# Designing a minibinder against the bacterial ribonuclease P protein

A leucine set among lysines and arginines marks this site on the protein component of bacterial ribonuclease P. Beside it lies a hydrophobic patch of β-sheet, bordered on another side by a charged helix. The structures and binding effects described here are all computed, and none has been measured.

Target sequence: MLPFKNRLTRKKDHEQVQKLGNFVSLDNIAIKFMPNDLRDVRVGIVVGLKYSKKAVERNLVKRMIREIVQAELKNMEKGVDIVIMARKREEEKTRNINFKKNIQEALTRGQLLIKTKEKI

Starting binder, 72 residues: QDYLDEDSPDYKKFRNYLYNYLVKNGKEKYFDSILESDLFFEAYAEYLMFKPEMSEEEVIELVKILVDFYLQ

Here is the predicted structure of the unmutated complex.
Amino acid sequence: MLPFKNRLTRKKDHEQVQKLGNFVSLDNIAIKFMPNDLRDVRVGIVVGLKYSKKAVERNLVKRMIREIVQAELKNMEKGVDIVIMARKREEEKTRNINFKKNIQEALTRGQLLIKTKEKI
Amino acid sequence: QDYLDEDSPDYKKFRNYLYNYLVKNGKEKYFDSILESDLFFEAYAEYLMFKPEMSEEEVIELVKILVDFYLQ
């Protein structure tokens, strides 16, 4: 479970990141992110309406993404607000959805992961 | 106090797409309830995420999906 302090819970904060944040899009994942004034990471997760007609499926994907992000928290740069969106792929895409790989790659492209030999 | 910035141009524009769609289809009575729904927040978030790339037709399609899901 993603800790409460690491959740982007207010709609206004979500909206701000989505309006002003830097954008990375990769297959079935899109992210926007911007600096915050905290010493922490806050993550908002959205599943697009075009992803599935079924709310149960959208909620399951949200939970999956939340677990992936929770596993990455220790490796993420602090002081950033992030919104992660699952999106519909092209209709002929395979059913093997690799959210973990795509989230990890999106975080890398956004320079949101702590480098291996980080120095203070 | 979990609310959207209703004064923002993006919010007003997306809200207007929703309203115009509802009126055109005789469903304006659902306007306020849709605006308060989690489905609206998710549709608006999708709009904000991709709006530089979305055509007017794509925005109307997103609104149609939103209304269809709300009324299912």
């Amino acid at each position: 479970m993603l800790p409460f302090k690491n959740r982007l819970t207010r709609k206004k904060d979500h909206e701000q990141v989505q309006k002003l944040g830097n954008f990375v899009s990769l297959d079935n994942i899109a992210i926007k992110f911007m600096p915050n004034d905290l010493r922490d990471v806050r993550v908002g997760i959205v599943v697009g309406l075009k992803y599935s007609k079924k709310a149960v499926e959208r909620n399951l994907v949200k939970r999956m993404i939340r677990e992936i992000v929770q596993a990455e928290l220790k490796n993420m740069e602090k002081g950033v607000d992030i919104v992660i969106m699952a999106r519909k792929r092209e209709e002929e895409k395979t059913r093997n959805i690799n959210f973990k790989k795509n989230i990890q790659e999106a975080l890398t492209r956004g320079q949101l992961l702590i480098k291996t030999k980080e120095k203070i | 106090q979990d609310y959207l910035d209703e004064d923002s141009p993006d919010y007003k524009k997306f809200r207007n797409y929703l309203y115009n769609y509802l009126v055109k289809n005789g469903k304006e009575k659902y306007f306020d309830s849709i605006l308060e729904s989690d489905l609206f927040f998710e549709a608006y978030a999708e709009y904000l995420m991709f709006k530089p790339e979305m055509s007017e037709e794509e925005v109307i399609e997103l609104v149609k999906i939103l209304v269809d899901f709300y009324l299912q």

The binder's N-terminal loop lies along target Arg10, Lys11 and Glu15. Its third helix crosses the sheet, and its fourth covers that leucine, target Leu49, together with Lys50 and Lys53. Every edit is made to the binder, and each variant is built from and compared with the running best, initially the starting design.

## The N-terminal loop and the two contact helices

Tyr3Phe/Ala43Val changes two residues at the margins: Tyr3 in the loop grazes target Lys11 and Lys12, and Ala43 in the third helix only brushes target Leu49. Predicted binding is greatly reduced, and no reliable pose emerges. A branched valine may be too bulky at position 43, although the lost tyrosine hydroxyl could also contribute.

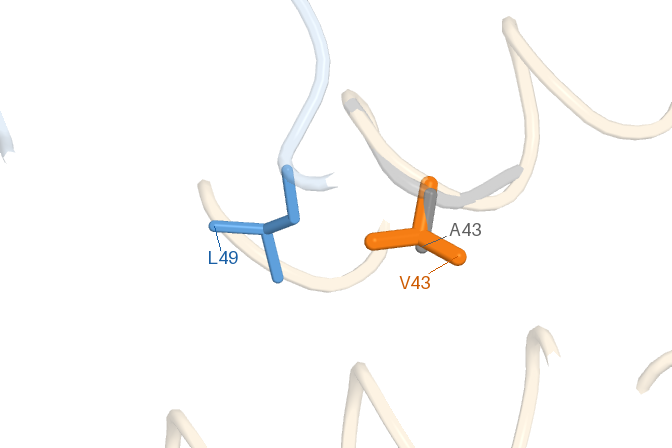
Ala43Val beside target Leu49, with the old side chain gray, the new one orange and target residues blue, as in all close-ups. The close-ups each come from a single predicted structure, whose polar contacts are dashed; the text counts only contacts that most of the models share.

Phe41Leu/Glu42Leu alters neighbors in the third helix. Phe41 rests against target Lys11 and His14, while Glu42 forms a salt bridge with target Lys62. The variant ranks far lower and cannot be placed on the target with confidence. Losing the aromatic surface, the negative charge or both may be responsible.

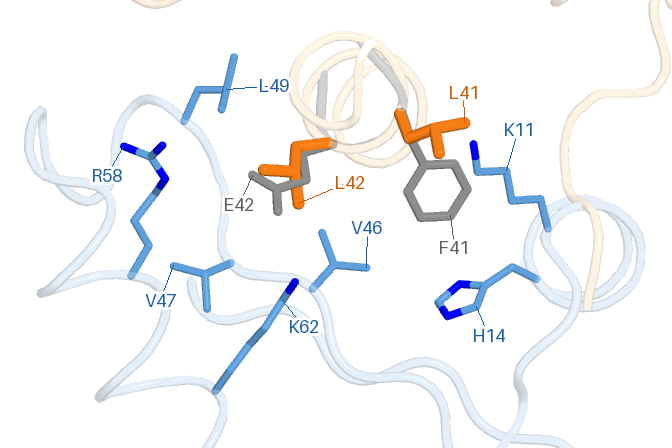
Phe41Leu/Glu42Leu overlaid on the earlier pose, near target Lys11, His14, Val46, Arg58 and Lys62.

Leu4Phe/Phe69Ile acts at opposite ends of the binder. Leu4 in the loop lies on target Lys11 and Glu15, and Phe69 in the fourth helix meets target Leu49 and Lys53. Predicted affinity rises sharply, and this variant becomes the running best. Both new residues keep the same partners, and binder Ile65 now reaches target Lys53. The ring may cover the aliphatic parts of Lys11 and Glu15 more fully, and the smaller isoleucine may let its helix settle closer, but their contributions cannot be separated.

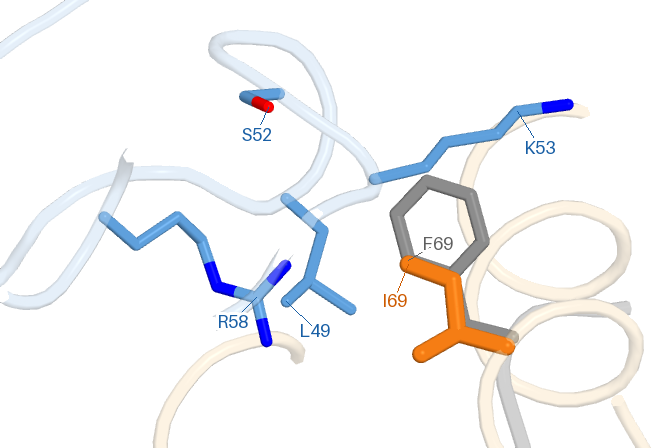
Phe69Ile among target Leu49, Ser52, Lys53 and Arg58.

Asp7Ser replaces a loop residue that has no lasting contact with the target. Predicted binding is essentially unchanged, so the edit is not kept. The serine also stays clear of the target, which probably explains the indifference. A salt bridge appears between binder Glu53 and target Arg87 without evident benefit.

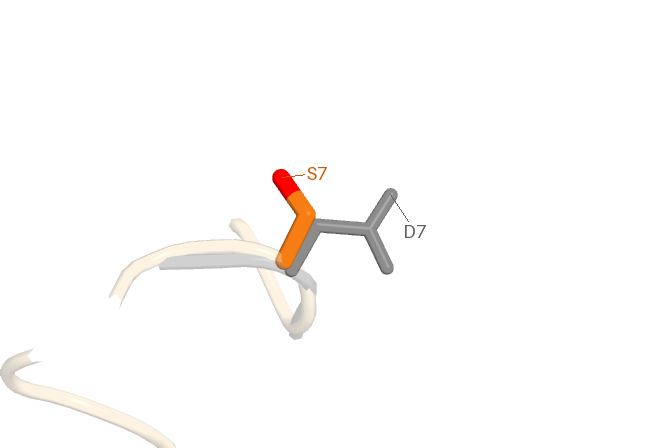
Asp7Ser, with no target residue near enough to be drawn.

Ala45Lys/Gln72Lys adds positive charge in the third helix and at the C-terminus. Ala45 touches target Val46 and hydrogen-bonds through its backbone to target Gln18, while Gln72 skims target Lys53. Predicted affinity falls. Lys45 keeps the alanine's contacts and reaches target His14, but Lys72 makes no steady contact. Binder Phe41 loses His14, and binder Glu42 loses Val46 and a salt bridge to target Arg58. Extra lysines plausibly suit this basic surface poorly.

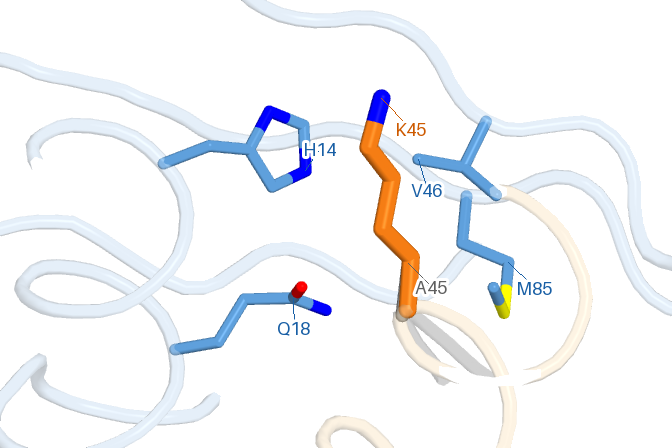
Ala45Lys near target His14, Gln18, Val46 and Met85.

Asp2Glu/Phe4Met changes the loop. Asp2 lies against target Arg10 and Lys11 and hydrogen-bonds to the Lys11 backbone, and Phe4 covers Lys11 and Glu15. The variant is inferior by the score. Glu2 retains only Arg10 and Met4 only Glu15, so both let go of Lys11. The longer, more flexible side chains may hold the loop less precisely, and new salt bridges elsewhere do not compensate.

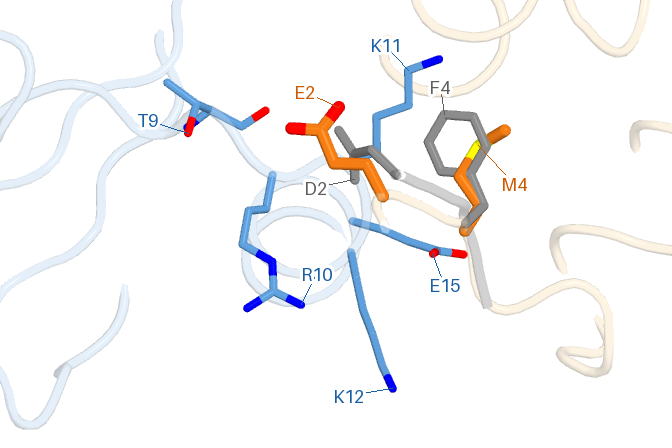
Asp2Glu/Phe4Met beside target Arg10, Lys11, Lys12 and Glu15.

## The third helix over the sheet

Ala45Ser adds a hydroxyl to the small residue that meets target Gln18 and Val46. Predicted affinity is about the same, and the alanine stays. Ser45 hydrogen-bonds to Gln18 and still touches Val46, so a small polar group seems to be tolerated without adding much.

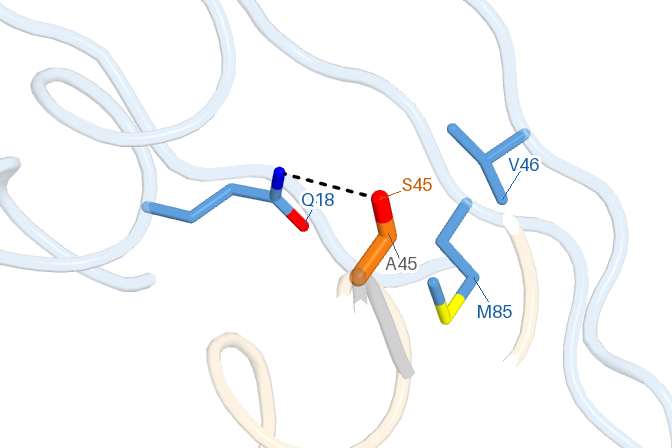
Ala45Ser with target Gln18, Val46 and Met85.

Phe50Tyr modifies the ring that sits on target Phe23, Ala30, Met85 and Arg87. The variant ranks lower. Tyrosine keeps all these partners, although binder Glu42 loses target Val46. The ring's contacts do not explain the decline; one possibility is the cost of bringing a hydroxyl onto a largely nonpolar patch.

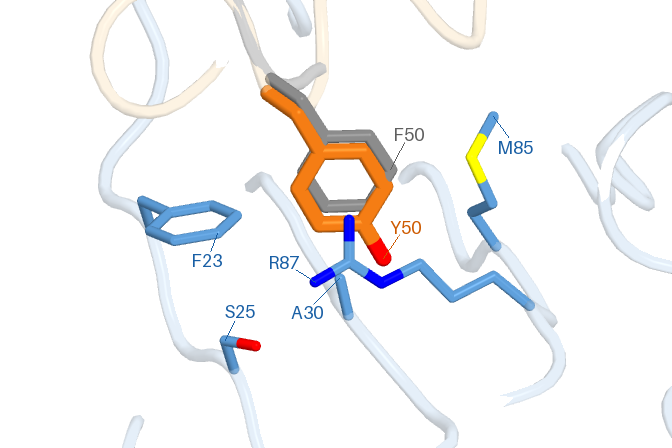
Phe50Tyr against target Phe23, Ser25, Ala30, Met85 and Arg87.

Ala45Ile puts a larger, branched hydrocarbon in place of the alanine next to target Gln18 and Val46. Predicted binding is improved, and the edit is carried forward. Ile45 packs against Gln18, giving up the backbone hydrogen bond and the Val46 contact. Binder Ala43 now presses on target Leu49, binder Met49 reaches Gln18, and binder Glu53 pairs with target Arg87, while some polar contacts elsewhere disappear. Nonpolar bulk probably seats the helix better, which would fit the lack of gain with serine or in the lysine variant.

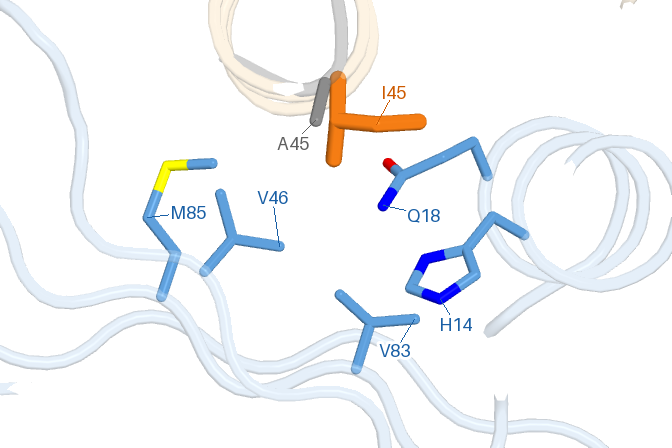
Ala45Ile among target His14, Gln18, Val46, Val83 and Met85.

## The flanks and center of the interface

Tyr3His/Glu58Asp edits both flanks. Tyr3 makes only glancing contact with target Lys11, Lys12 and Glu15, and Glu58 in the fourth helix hydrogen-bonds through its backbone to target Lys50. Predicted affinity is higher, making this the running best. His3 and Asp58 behave like their predecessors, so their own contacts do not account for the gain. Binder Ile45 now also touches target Met85, which may reflect a small shift in seating.

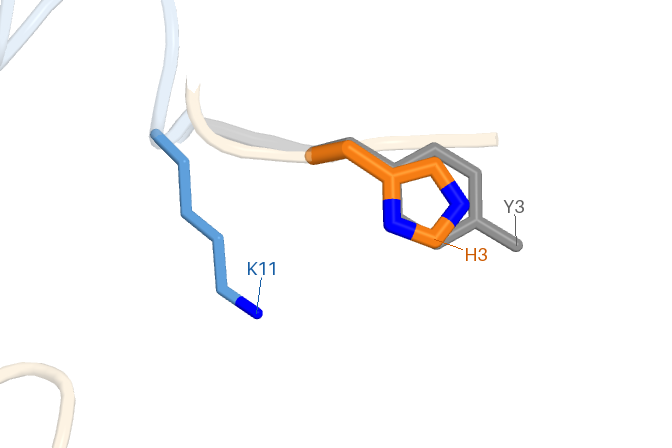
Tyr3His next to target Lys11.

Phe4Leu/Leu48Val shrinks two hydrophobic residues: Phe4 on target Lys11 and Glu15, and Leu48, in the third helix, on target Gln18. Predicted binding is reduced. Both replacements keep their partners, but binder Met49 loses its backbone hydrogen bond to Gln18. The result fits a preference for phenylalanine at position 4, though valine, which is shorter and less suited to a helix, could also be the cause.

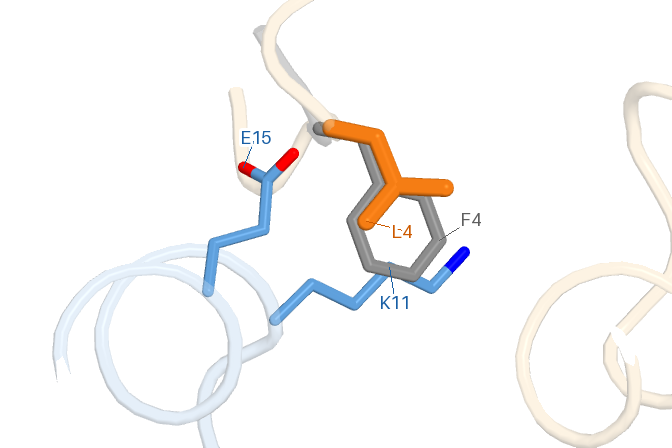
Phe4Leu against target Lys11 and Glu15.

Glu42Asp/Phe50Leu shortens the glutamate that now rests on target Val46 and removes the ring from target Phe23, Ala30, Met85 and Arg87. Predicted affinity falls steeply, and the binder adopts a different pose. Asp42 forms salt bridges with target Lys62 and Arg66, while Leu50 ends up on target Gly48. These new pairings apparently cannot replace the original fit over the sheet, and either edit could have prompted the move.

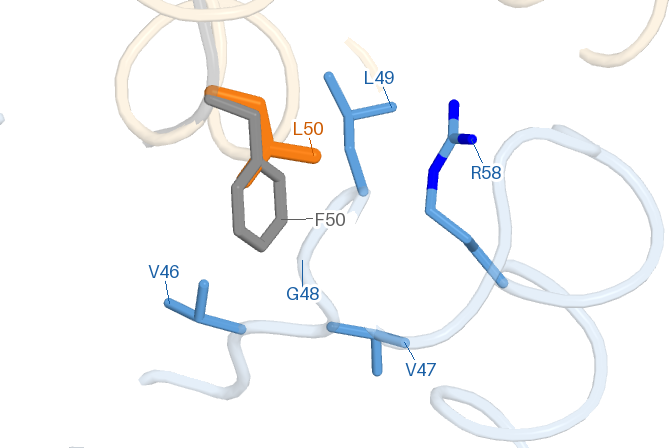
Phe50Leu, with the earlier binder overlaid on the new pose, near target Val46, Val47, Gly48, Leu49 and Arg58.

Glu46Arg reverses a charge in the middle of the third helix. Glu46 fits against target Gly48, Lys50 and Met85 and hydrogen-bonds to the backbone of target Leu49. The variant is far inferior by the score, with no dependable pose. Arginine probably fails to replace the carboxylate as an acceptor for the backbone NH, and it brings bulk and positive charge close to Lys50.

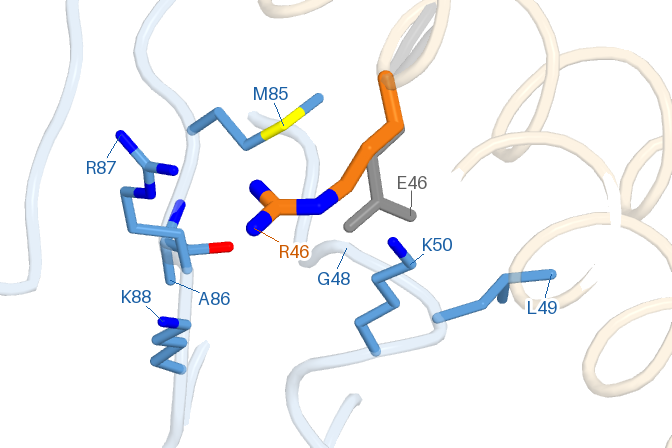
Glu46Arg overlaid on the earlier pose, near target Gly48, Leu49, Lys50, Met85 and Arg87.

Ala43Phe greatly enlarges the side chain that packs against target Leu49. Predicted affinity is much lower. The ring loses Leu49 and merely brushes target Arg58. Binder Ile45 loses target Met85, and binder Glu46 and Asp58 both lose target Lys50. There seems to be room here only for a small residue, consistent with the earlier valine variant.

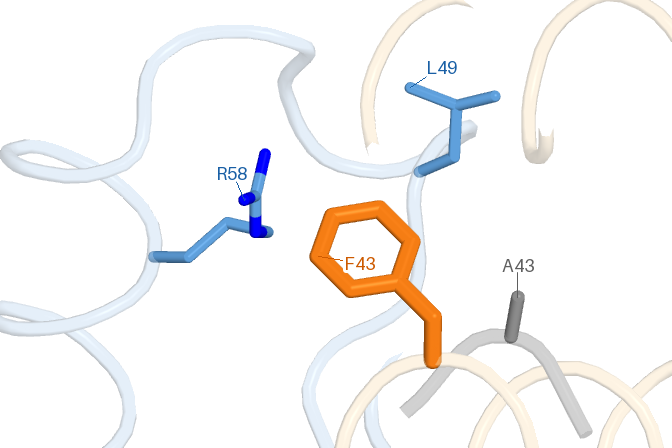
Ala43Phe beside target Leu49 and Arg58.

Glu46Gln/Leu48Glu neutralizes the glutamate that binds the target Leu49 backbone and adds a charge where Leu48 meets target Gln18. Predicted binding is strongly reduced. Gln46 keeps the hydrogen bond and target Met85 but loses Gly48 and Lys50, while Glu48 stays on Gln18. Polar contacts from binder Met49, Asp58 and Asp68 also vanish. Taken with the arginine result, this suggests that negative charge matters at position 46, although replacing Leu48 may share the blame.

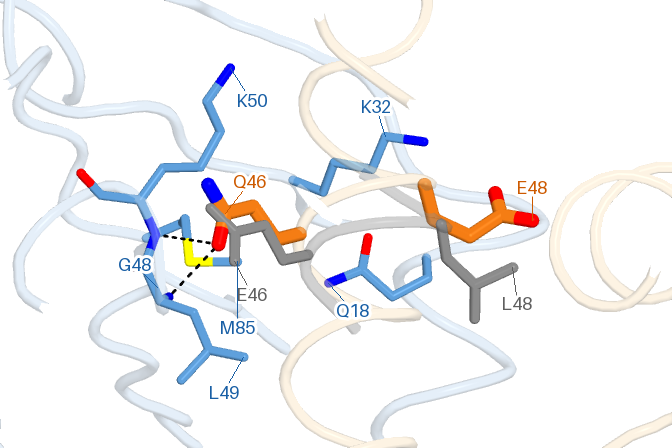
Glu46Gln/Leu48Glu among target Gln18, Lys32, Gly48, Leu49, Lys50 and Met85.

## Contacts with the basic rim

Asp2Arg/Phe50Gly reverses the charge next to target Arg10 and Lys11 and strips away the side chain covering target Phe23, Ala30, Met85 and Arg87. The variant ranks lower. Arg2 only grazes Lys11, Gly50 has no stable partner, and binder Ile45 and Met49 lose some contact with the sheet. Charge repulsion and lost hydrophobic cover are both likely costs. The decline is milder than with Glu42Asp/Phe50Leu, so losing the ring may not fully explain that earlier result.

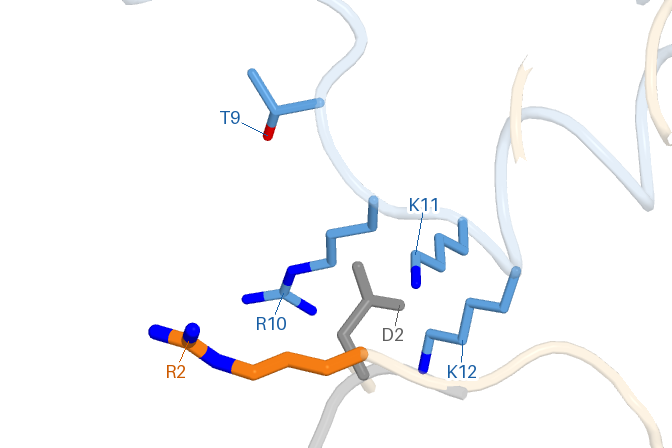
Asp2Arg near target Thr9, Arg10, Lys11 and Lys12.

Asp68Glu lengthens an acid in the fourth helix that forms a salt bridge with target Lys53. Predicted affinity holds roughly steady, and the edit is not adopted. Glu68 keeps the bridge, presumably because the flexible lysine accommodates either length. Binder Lys64 no longer sits near Lys53, but binder Gln72 loses its hydrogen bond to that residue's backbone, and these effects may cancel.

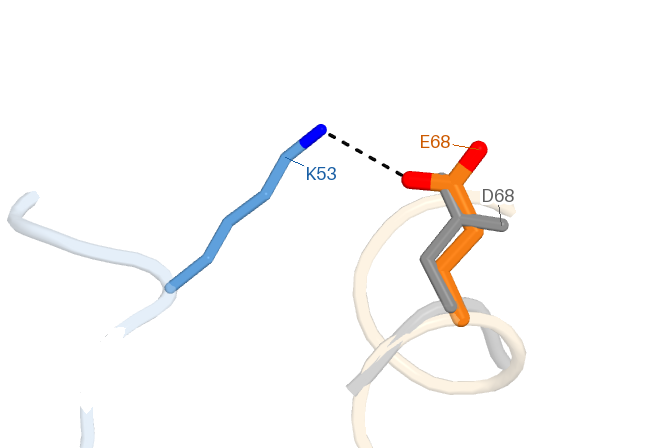
Asp68Glu with target Lys53.

Phe50Arg/Ile65Leu replaces the ring on target Phe23, Ala30, Met85 and Arg87, along with the fourth-helix isoleucine on target Leu49, Lys50 and Lys53. Predicted affinity falls. Leu65 keeps its partners, whereas Arg50 packs only on Met85 and brings its charge close to Arg87. Binder Met49 also loses Phe23. The arginine is the likelier cause, though it is not tested alone.

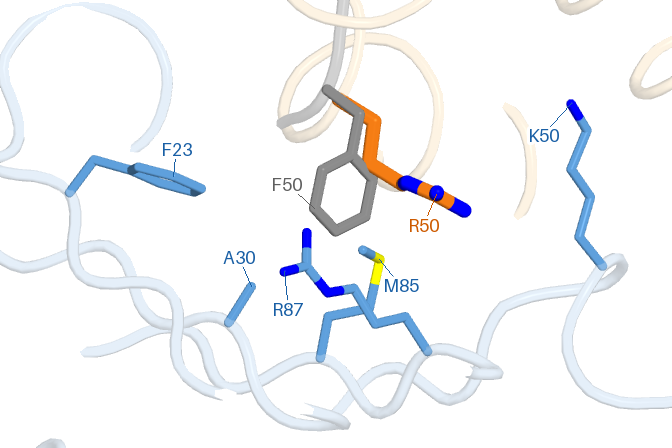
Phe50Arg near target Phe23, Ala30, Lys50, Met85 and Arg87.

## What the target favors

The best design overall carries Tyr3His/Leu4Phe/Ala45Ile/Glu58Asp/Phe69Ile. It ranks far higher than the starting design, and its interface is predicted with confidence.

Final binder sequence: QDHFDEDSPDYKKFRNYLYNYLVKNGKEKYFDSILESDLFFEAYIEYLMFKPEMSEEDVIELVKILVDIYLQ

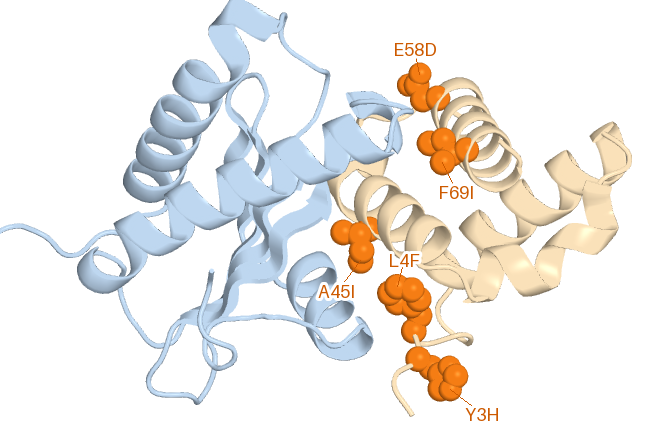
The final complex, with the target pale blue, the binder pale orange and side chains that differ from the start shown as orange spheres.

The predictions favor a third helix that lays nonpolar side chains across the sheet and its edge. Binder Met49 and Phe50 cover target Phe23, Ala30 and Met85, and no tested replacement matches Phe50, even tyrosine. Isoleucine is preferred at position 45, against target His14, Gln18 and Met85. Around target Leu49, they favor a small Ala43 and a Glu46 that hydrogen-bonds to the target backbone, with Ile65, Leu66 and Ile69 of the fourth helix supplying hydrophobic cover.

At target Lys11, the higher-ranking designs have binder Asp2, Phe4 and Phe41. Support for these residues, and for Glu42, Leu48 and Ile69, comes from paired edits and is less certain. Position 7 tolerates serine, and either acid serves at position 68 opposite target Lys53.

The predictions argue against bulk at position 43, loss of the negative charge at 46, loss of the plain aromatic ring at 50, and added positive charge facing the target's lysines and arginines.